User: My target is the intervening sequence protein from Candidatus Roizmanbacteria: MIRSFRDLEIYNVSFNLMIIIHKEVIKFPLIEKNDLISQMRRASKSIPVNIAEGWAKRVHEKEFKKHLGSALGSANEMEVHLETAKALNYLNKSMSDNLIIKYQRLGGKISNLIKRWKT

My starting binder is this nanobody: QVQLQESGGGLVQAGGSLRLSCAASGRTASIYLMGWFRQAPGTEREFVAAIYVSNGRTYYADSVKGRFTISIDKAKNTVYLQMNSLKPEDTAVYYCAAFVRRRKVGSFTYWGQGTQVTVSS

Computed backbone of the complex, before any changes:
Amino acid sequence: MIRSFRDLEIYNVSFNLMIIIHKEVIKFPLIEKNDLISQMRRASKSIPVNIAEGWAKRVHEKEFKKHLGSALGSANEMEVHLETAKALNYLNKSMSDNLIIKYQRLGGKISNLIKRWKT
Amino acid sequence: QVQLQESGGGLVQAGGSLRLSCAASGRTASIYLMGWFRQAPGTEREFVAAIYVSNGRTYYADSVKGRFTISIDKAKNTVYLQMNSLKPEDTAVYYCAAFVRRRKVGSFTYWGQGTQVTVSS
């Protein structure tokens, strides 16, 4: 039984990814503090926040899907930022590729929930 | 809403060049990031290039670095991908993506319908 957004796989996956991102971006050069670091912290946090907010509104199908659409958009954004971090050698290729795949999978799960949700 | 229209795809011989365009229309003021992705049959979507609108910084996948150039005409809300020294492995449907910030914490991605690029040997 799902009693809370905390029971959702997509919430837990996105939250765990957010924590990983926050730990990794502090290792980036300080020149990125108000640029790539800030962008990645914002985008990674947006995913679980939008899932939780959307869940609260889930009886209103369009509102839930709107928030899930924002979460999906932020997952796609994280793919770009991780490619950027890889290109700048801020993350090694193995770690970057692993995180990119995880955000792609997360995006796929969010997209499937958008398609399947009916009220 | 943001609508994206790609153009400029086609058939080209290996070693040739193409220039892709992606015109954005609608509520474009909130676009902060634009990029190109591609997908060949039976494969996952692959990152090609990105441009961060606020600072103009550009980034490329290793497979296209030195051959492709992304640029933007902000007045026309149009992003370009200049593709030089094309190889058969560049054959794919190319998609434009625009990333729009809505509110303080969210973003939304708009995708074009894609344009076919075919590179023959």
């Amino acid at each position: 039984m799902i009693r809370s957004f905390r029971d959702l796989e997509i919430y837990n996956v996105s939250f765990n990814l957010m924590i990983i991102i926050h730990k990794e971006v502090i290792k980036f050069p300080l020149i990125e503090k108000n640029d790539l670091i800030s962008q990645m912290r914002r985008a990674s946090k947006s995913i679980p926040v939008n899932i939780a907010e959307g869940w609260a509104k889930r009886v209103h199908e369009k509102e839930f899907k709107k928030h899930l659409g924002s979460a999906l958009g932020s997952a796609n954004e994280m793919e770009v930022h991780l490619e950027t971090a890889k290109a700048l050698n801020y993350l090694n290729k193995s770690m970057s590729d692993n995180l990119i795949i995880k955000y792609q999978r997360l995006g796929g799960k969010i997209s499937n929930l958008i398609k399947r949700w009916k009220t | 809403q943001v609508q994206l229209q790609e153009s400029g795809g086609g058939l080209v011989q290996a070693g040739g060049s193409l220039r892709l365009s992606c015109a954005a229309s609608g509520r474009t003021a909130s676009i902060y990031l634009m990029g190109w992705f591609r997908q060949a049959p039976g494969t996952e979507r692959e990152f090609v290039a990105a441009i961060y609108v606020s600072n103009g910084r550009t980034y490329y996948a290793d497979s296209v670095k030195g051959r492709f150039t992304i640029s933007i005409d902000k007045a026309k809300n149009t992003v370009y991908l200049q593709m030089n020294s094309l190889k058969p492995e560049d054959t794919a449907v190319y998609y434009c993506a625009a990333f729009v910030r809505r509110r303080k914490v969210g973003s939304f991605t708009y995708w074009g319908q894609g344009t076919q690029v075919t590179v023959s040997s």

Where does it sit?

Model: On a mostly helical surface, where the target's acidic Glu77 lies near hydrophobic Val80 and Leu88. All three nanobody CDR loops and some framework residues take part. Numbering is sequential along each chain, not by an antibody scheme. Structures and binding changes alike are computed predictions, not lab measurements. Each round mutates the parent, meaning the best binder so far.

User: Is the Thr109Arg variant a stronger or weaker binder than the parent?

Model: Weaker, by prediction. Thr109, in CDR3, hydrogen-bonds to the backbone of target Gly73 and rests against target Asn76. The much longer arginine may disturb that fit, but the variant cannot be placed reliably.

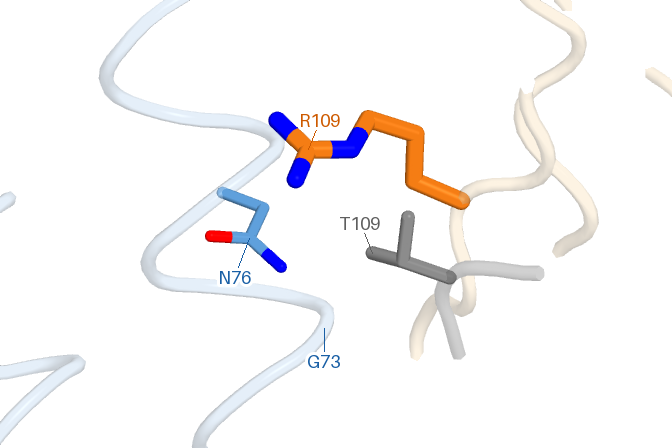
Thr109Arg, with the old side chain gray, the new one orange, and target Gly73 and Asn76 blue. Throughout, dashed lines are the polar contacts of just the one model drawn; some don't hold up in repeat predictions, and the text doesn't count them.

User: Choose one label for Lys104Asn: beneficial, detrimental, or neutral.

Model: Detrimental to predicted binding. Lys104, in CDR3, has no steady target contact, and the variant's placement is uncertain, so contacts don't explain the loss.

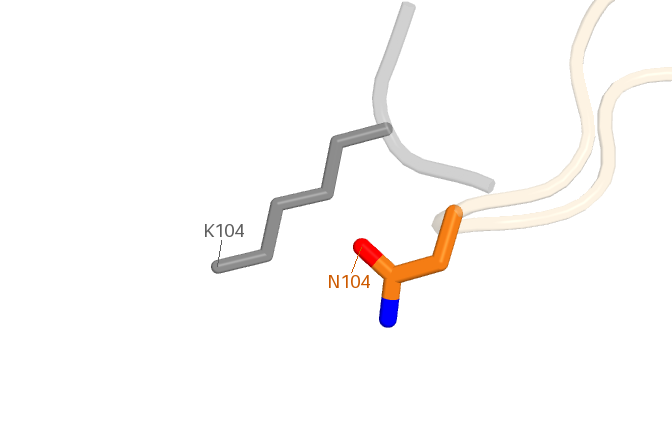
Lys104Asn overlaid on the parent's pose, with no target residue near enough to draw.

User: I'm thinking about Leu33Phe, Tyr52Leu and Thr109Leu together. Worth it?

Model: Probably not; binding is predicted to fall. Leu33 in CDR1 touches target Val80, and Tyr52 in CDR2 hydrogen-bonds to target His81 and Thr84. No dependable pose emerges. Losing the hydroxyls at binder positions 52 and 109 may matter, but no single mutation can be blamed.

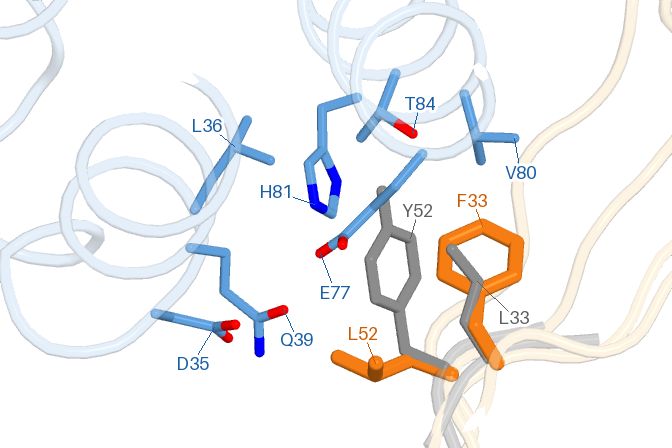
Tyr52Leu and Leu33Phe overlaid on the parent's pose, near target Val80, His81 and Thr84.

User: True or false: relative to the parent, Tyr59Lys would favor binding.

Model: False; it is predicted to disfavor binding strongly. Tyr59, in CDR2, lies against target Thr84 and Leu88. The variant has no trustworthy pose, but a flexible, charged lysine is probably a poor substitute for a ring on this largely nonpolar patch.

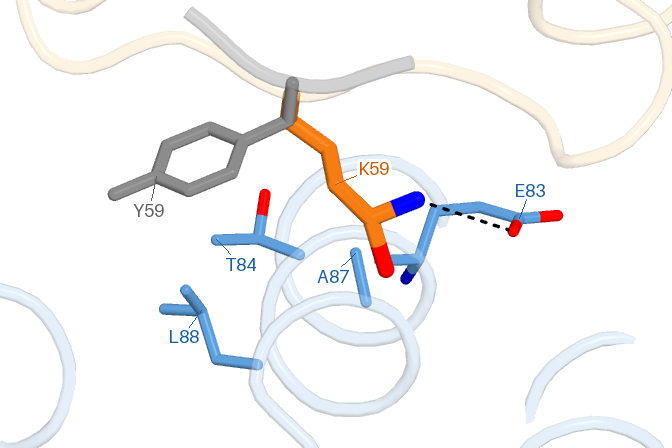
Tyr59Lys beside target Thr84, Ala87 and Leu88.

User: Rate Phe108Tyr: helps, hurts, or neutral?

Model: Neutral in the model, so it isn't kept. Phe108, in CDR3, lies on target Gly69, and tyrosine also reaches target Ser70. Elsewhere, the binder's Gly106 backbone gains a hydrogen bond to target Arg42 and binder Trp111 meets target Asn76, while binder Arg101 loses its salt bridge to target Glu77. These changes may cancel.

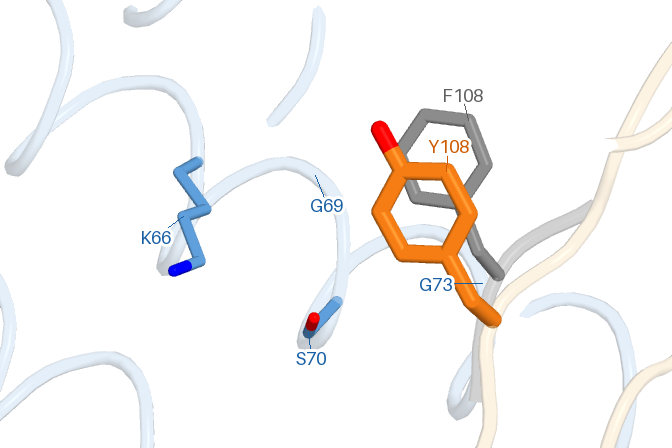
Phe108Tyr beside target Gly69 and Ser70.

User: In the model, does Ser107Tyr tighten or loosen the complex?

Model: It loosens the modelled complex. Ser107, in CDR3, hydrogen-bonds to target Glu77. A rigid ring may be unable to preserve that bond, though the variant's own contacts are uncertain.

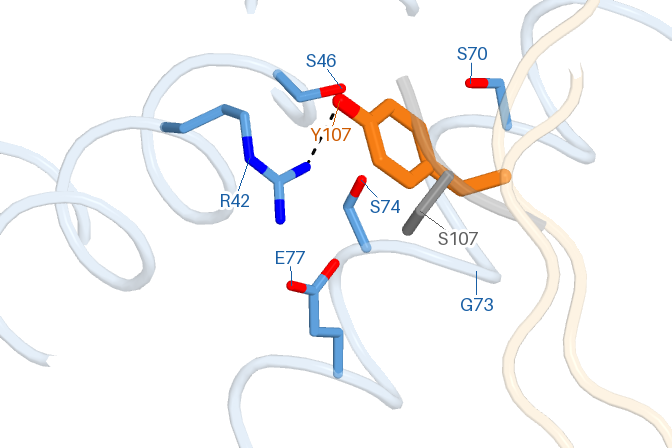
Ser107Tyr near target Ser70, Ser74 and Glu77.

User: Is a variant with Leu33Tyr, Tyr59Lys and Phe108Thr stronger or weaker?

Model: Far weaker, by prediction. The original residues cover target Val80, Thr84, Leu88 and Gly69; every replacement is more polar, and no convincing pose remains. Tyr59Lys, damaging alone, could be enough to explain this.

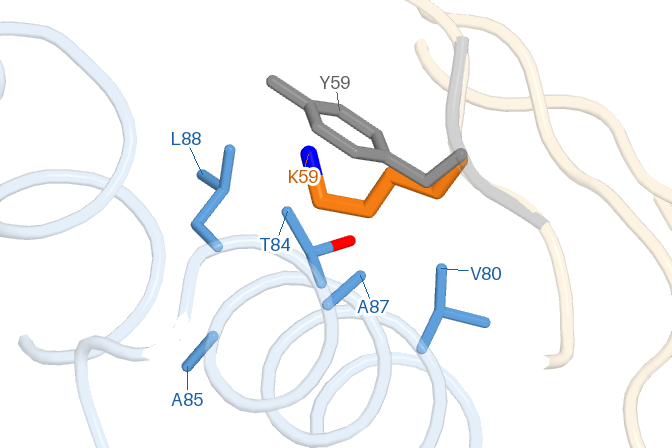
Tyr59Lys overlaid on the parent's pose, near target Thr84 and Leu88.

User: Which label fits Arg103Lys: beneficial, detrimental, or neutral?

Model: Neutral for predicted binding, and the parent stays. This CDR3 swap keeps the positive charge, and neither side chain consistently touches the target.

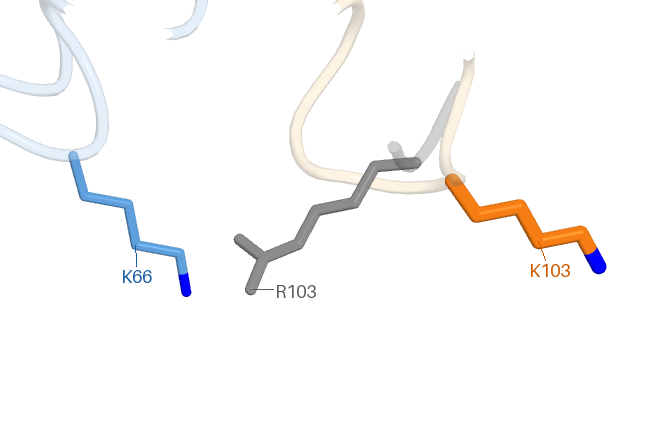
Arg103Lys with target Lys66.

User: Would Tyr32Lys, Asn55His and Phe99Lys be worth making?

Model: Probably not; binding is predicted to fall sharply. Tyr32 in CDR1 hydrogen-bonds to target Glu77, Asn55 in CDR2 to target Asp35, and Phe99 in CDR3 lies across target Asn76, Glu77 and Val80. The variant's position is unresolved. Perhaps extra positive charge cannot make up for two lost rings, though the mutations aren't separated.

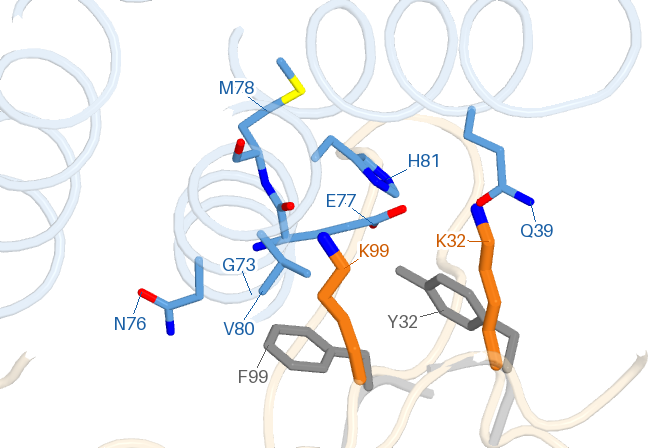
Phe99Lys and Tyr32Lys overlaid on the parent's pose, near target Asn76, Glu77 and Val80.

User: True or false: Tyr32Phe, Arg57Phe and Gly106Thr together would favor binding.

Model: False; they are expected to disfavor it. Arg57, in CDR2, forms salt bridges with target Glu32 and Asp35, which phenylalanine cannot do. Binder Tyr32 also loses its hydroxyl, while Gly106 in CDR3 has no steady contact to lose. The missing charge is a plausible cause, but no reliable pose confirms it.

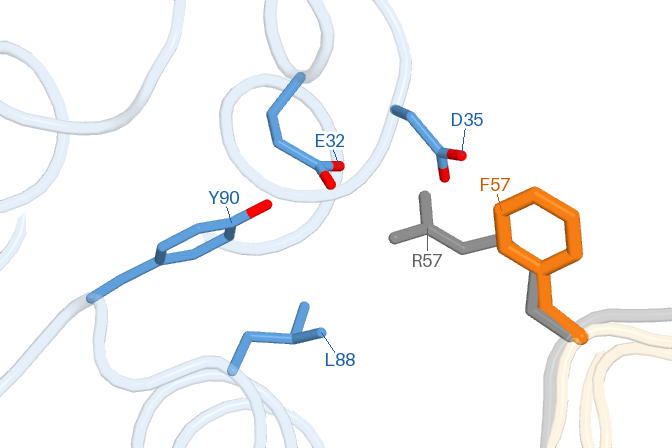
Arg57Phe overlaid on the parent's pose, near target Glu32 and Asp35.

User: Rate Tyr32Phe, Lys104Asn and Thr109Arg as a set: helps, hurts, or neutral?

Model: It helps predicted binding, and this variant becomes the parent. Binder Phe32 still rests on target Glu77, without the hydrogen bond. Binder Arg109 keeps threonine's packing against target Asn76 and hydrogen-bonds to it instead of target Gly73. Binder position 104 still makes no steady contact.

Lys104Asn and Thr109Arg each lose alone, so the mutations' effects may depend on one another. Tyr32Phe isn't isolated, and the credit belongs to the set.

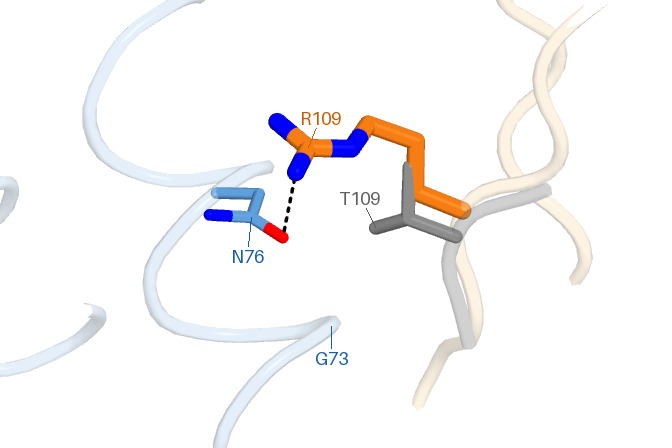
Thr109Arg beside target Gly73 and Asn76.

User: Does Tyr52Arg tighten or loosen this parent's complex?

Model: It loosens the modelled complex greatly. Binder Tyr52 nestles against target Gln39, His81 and Thr84, hydrogen-bonding to the last two. Arginine yields no clear pose, and probably cannot reproduce that pairing of ring and hydroxyl.

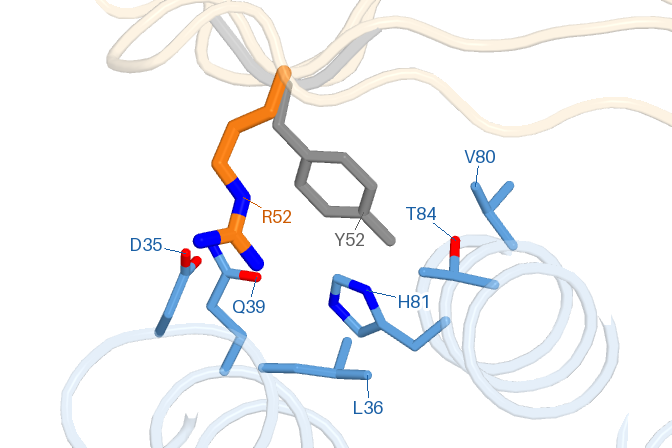
Tyr52Arg overlaid on the parent's pose, near target Gln39, His81 and Thr84.

User: Is the Arg109His variant stronger or weaker than the parent?

Model: Weaker, by prediction. Histidine settles against target Leu72 and Gly73, giving up arginine's hydrogen bond and packing with target Asn76. That suggests the Asn76 contact matters in this parent.

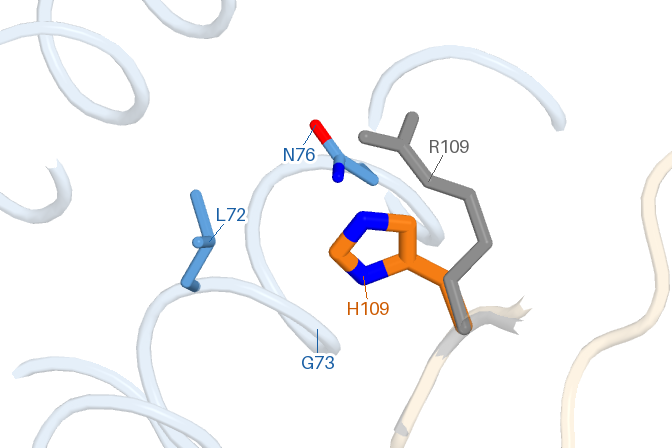
Arg109His beside target Leu72, Gly73 and Asn76.

User: Is Gly106Asn beneficial, detrimental, or neutral?

Model: Detrimental in the model. Binder Gly106 only grazes target Ser46, Asn50, Ser70 and Ser74, whereas asparagine packs against Ser70 and hydrogen-bonds to it. Added contacts don't explain a loss; the loop may need glycine's small size or flexibility.

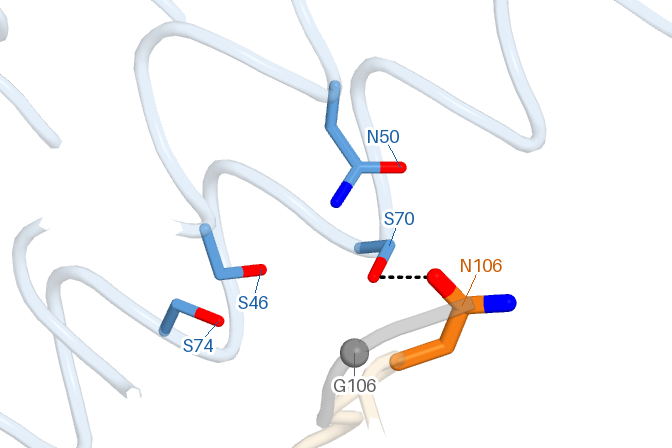
Gly106Asn among target Ser46, Asn50, Ser70 and Ser74.

User: How about Phe32Tyr, Tyr59Lys and Ser107Asp? Worth it?

Model: Probably not; a large drop in binding is predicted. In this parent, Ser107 hydrogen-bonds to target Glu77 and the backbone of target Gly73 and Ser74, so aspartate could bring like charges together. Binder position 32, also against Glu77, regains its hydroxyl. The pose is uncertain, and Tyr59Lys, which removes the ring from target Thr84 and Leu88, might account for the drop alone.

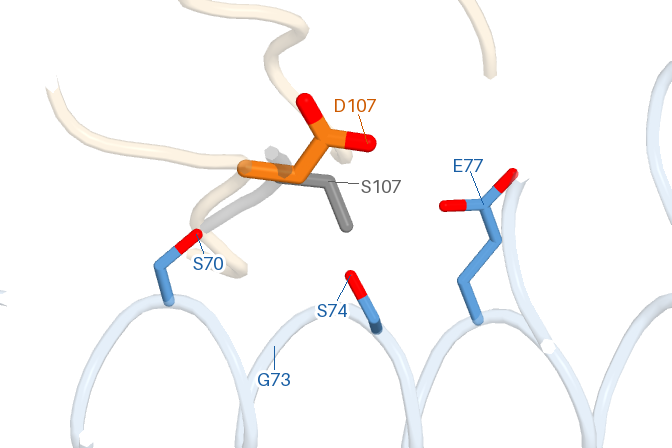
Ser107Asp overlaid on the parent's pose, near target Gly73, Ser74 and Glu77.

User: True or false: Ser107Arg would favor binding.

Model: True; the predicted gain is large, and the mutation is kept. In place of serine's hydrogen bonds, binder Arg107 forms a salt bridge with target Glu77, lies against target Ser74, and hydrogen-bonds through its own backbone to target Ser70. A flexible, positive side chain seems to suit this acidic spot, unlike tyrosine.

Elsewhere, binder Asn55 loses its hydrogen bond to target Asp35. Binder Arg101 also loses contact with target Arg42, which may relieve repulsion between their positive charges.

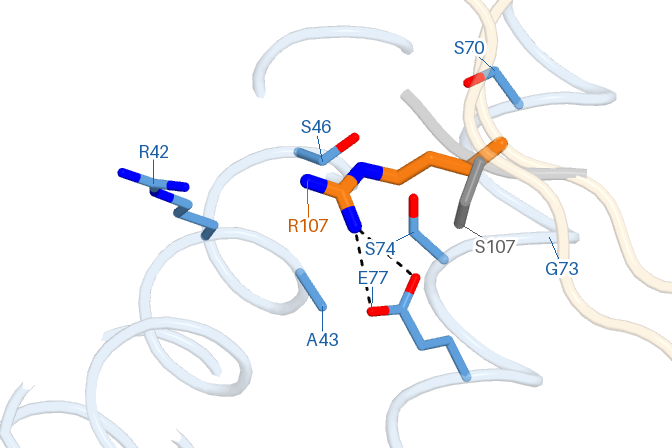
Ser107Arg near target Arg42, Ser70, Ser74 and Glu77.

User: Which design is best overall?

Model: The one carrying Tyr32Phe, Lys104Asn, Ser107Arg and Thr109Arg. It is predicted to bind far better than the start, with a confidently modelled interface.

Its sequence is: QVQLQESGGGLVQAGGSLRLSCAASGRTASIFLMGWFRQAPGTEREFVAAIYVSNGRTYYADSVKGRFTISIDKAKNTVYLQMNSLKPEDTAVYYCAAFVRRRNVGRFRYWGQGTQVTVSS

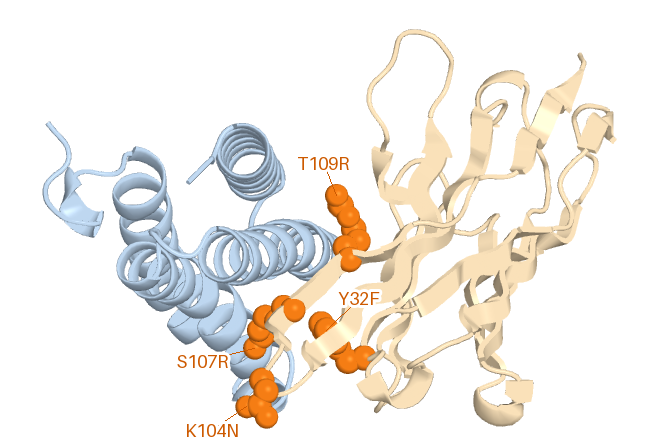
The whole final complex, with the target pale blue, the binder pale orange and the mutated side chains as orange spheres.

User: What does this target want from a binder?

Model: The predictions favor surrounding target Glu77 with rings and a positive charge, supplied by binder Phe32, Phe99 and Arg107. They also favor keeping binder Tyr52 against target His81 and Thr84, and binder Tyr59 against target Thr84 and Leu88. Binder Arg109 suits target Asn76, though it appears in a gain only with its companion mutations.

Other contacts persist but are less directly tested. Binder Leu33, Phe47 and Phe108 cover target Val80, Glu83 and Gly69, respectively. Binder Arg57 pairs with target Glu32 and Asp35, and binder Asp62 with target Lys93.

On the binder, the predictions argue against arginine at 52, lysine at 59, asparagine at 106, tyrosine at 107 and histidine at 109. Positive charge is favored where it reaches an acidic partner while leaving the aromatic contacts in place.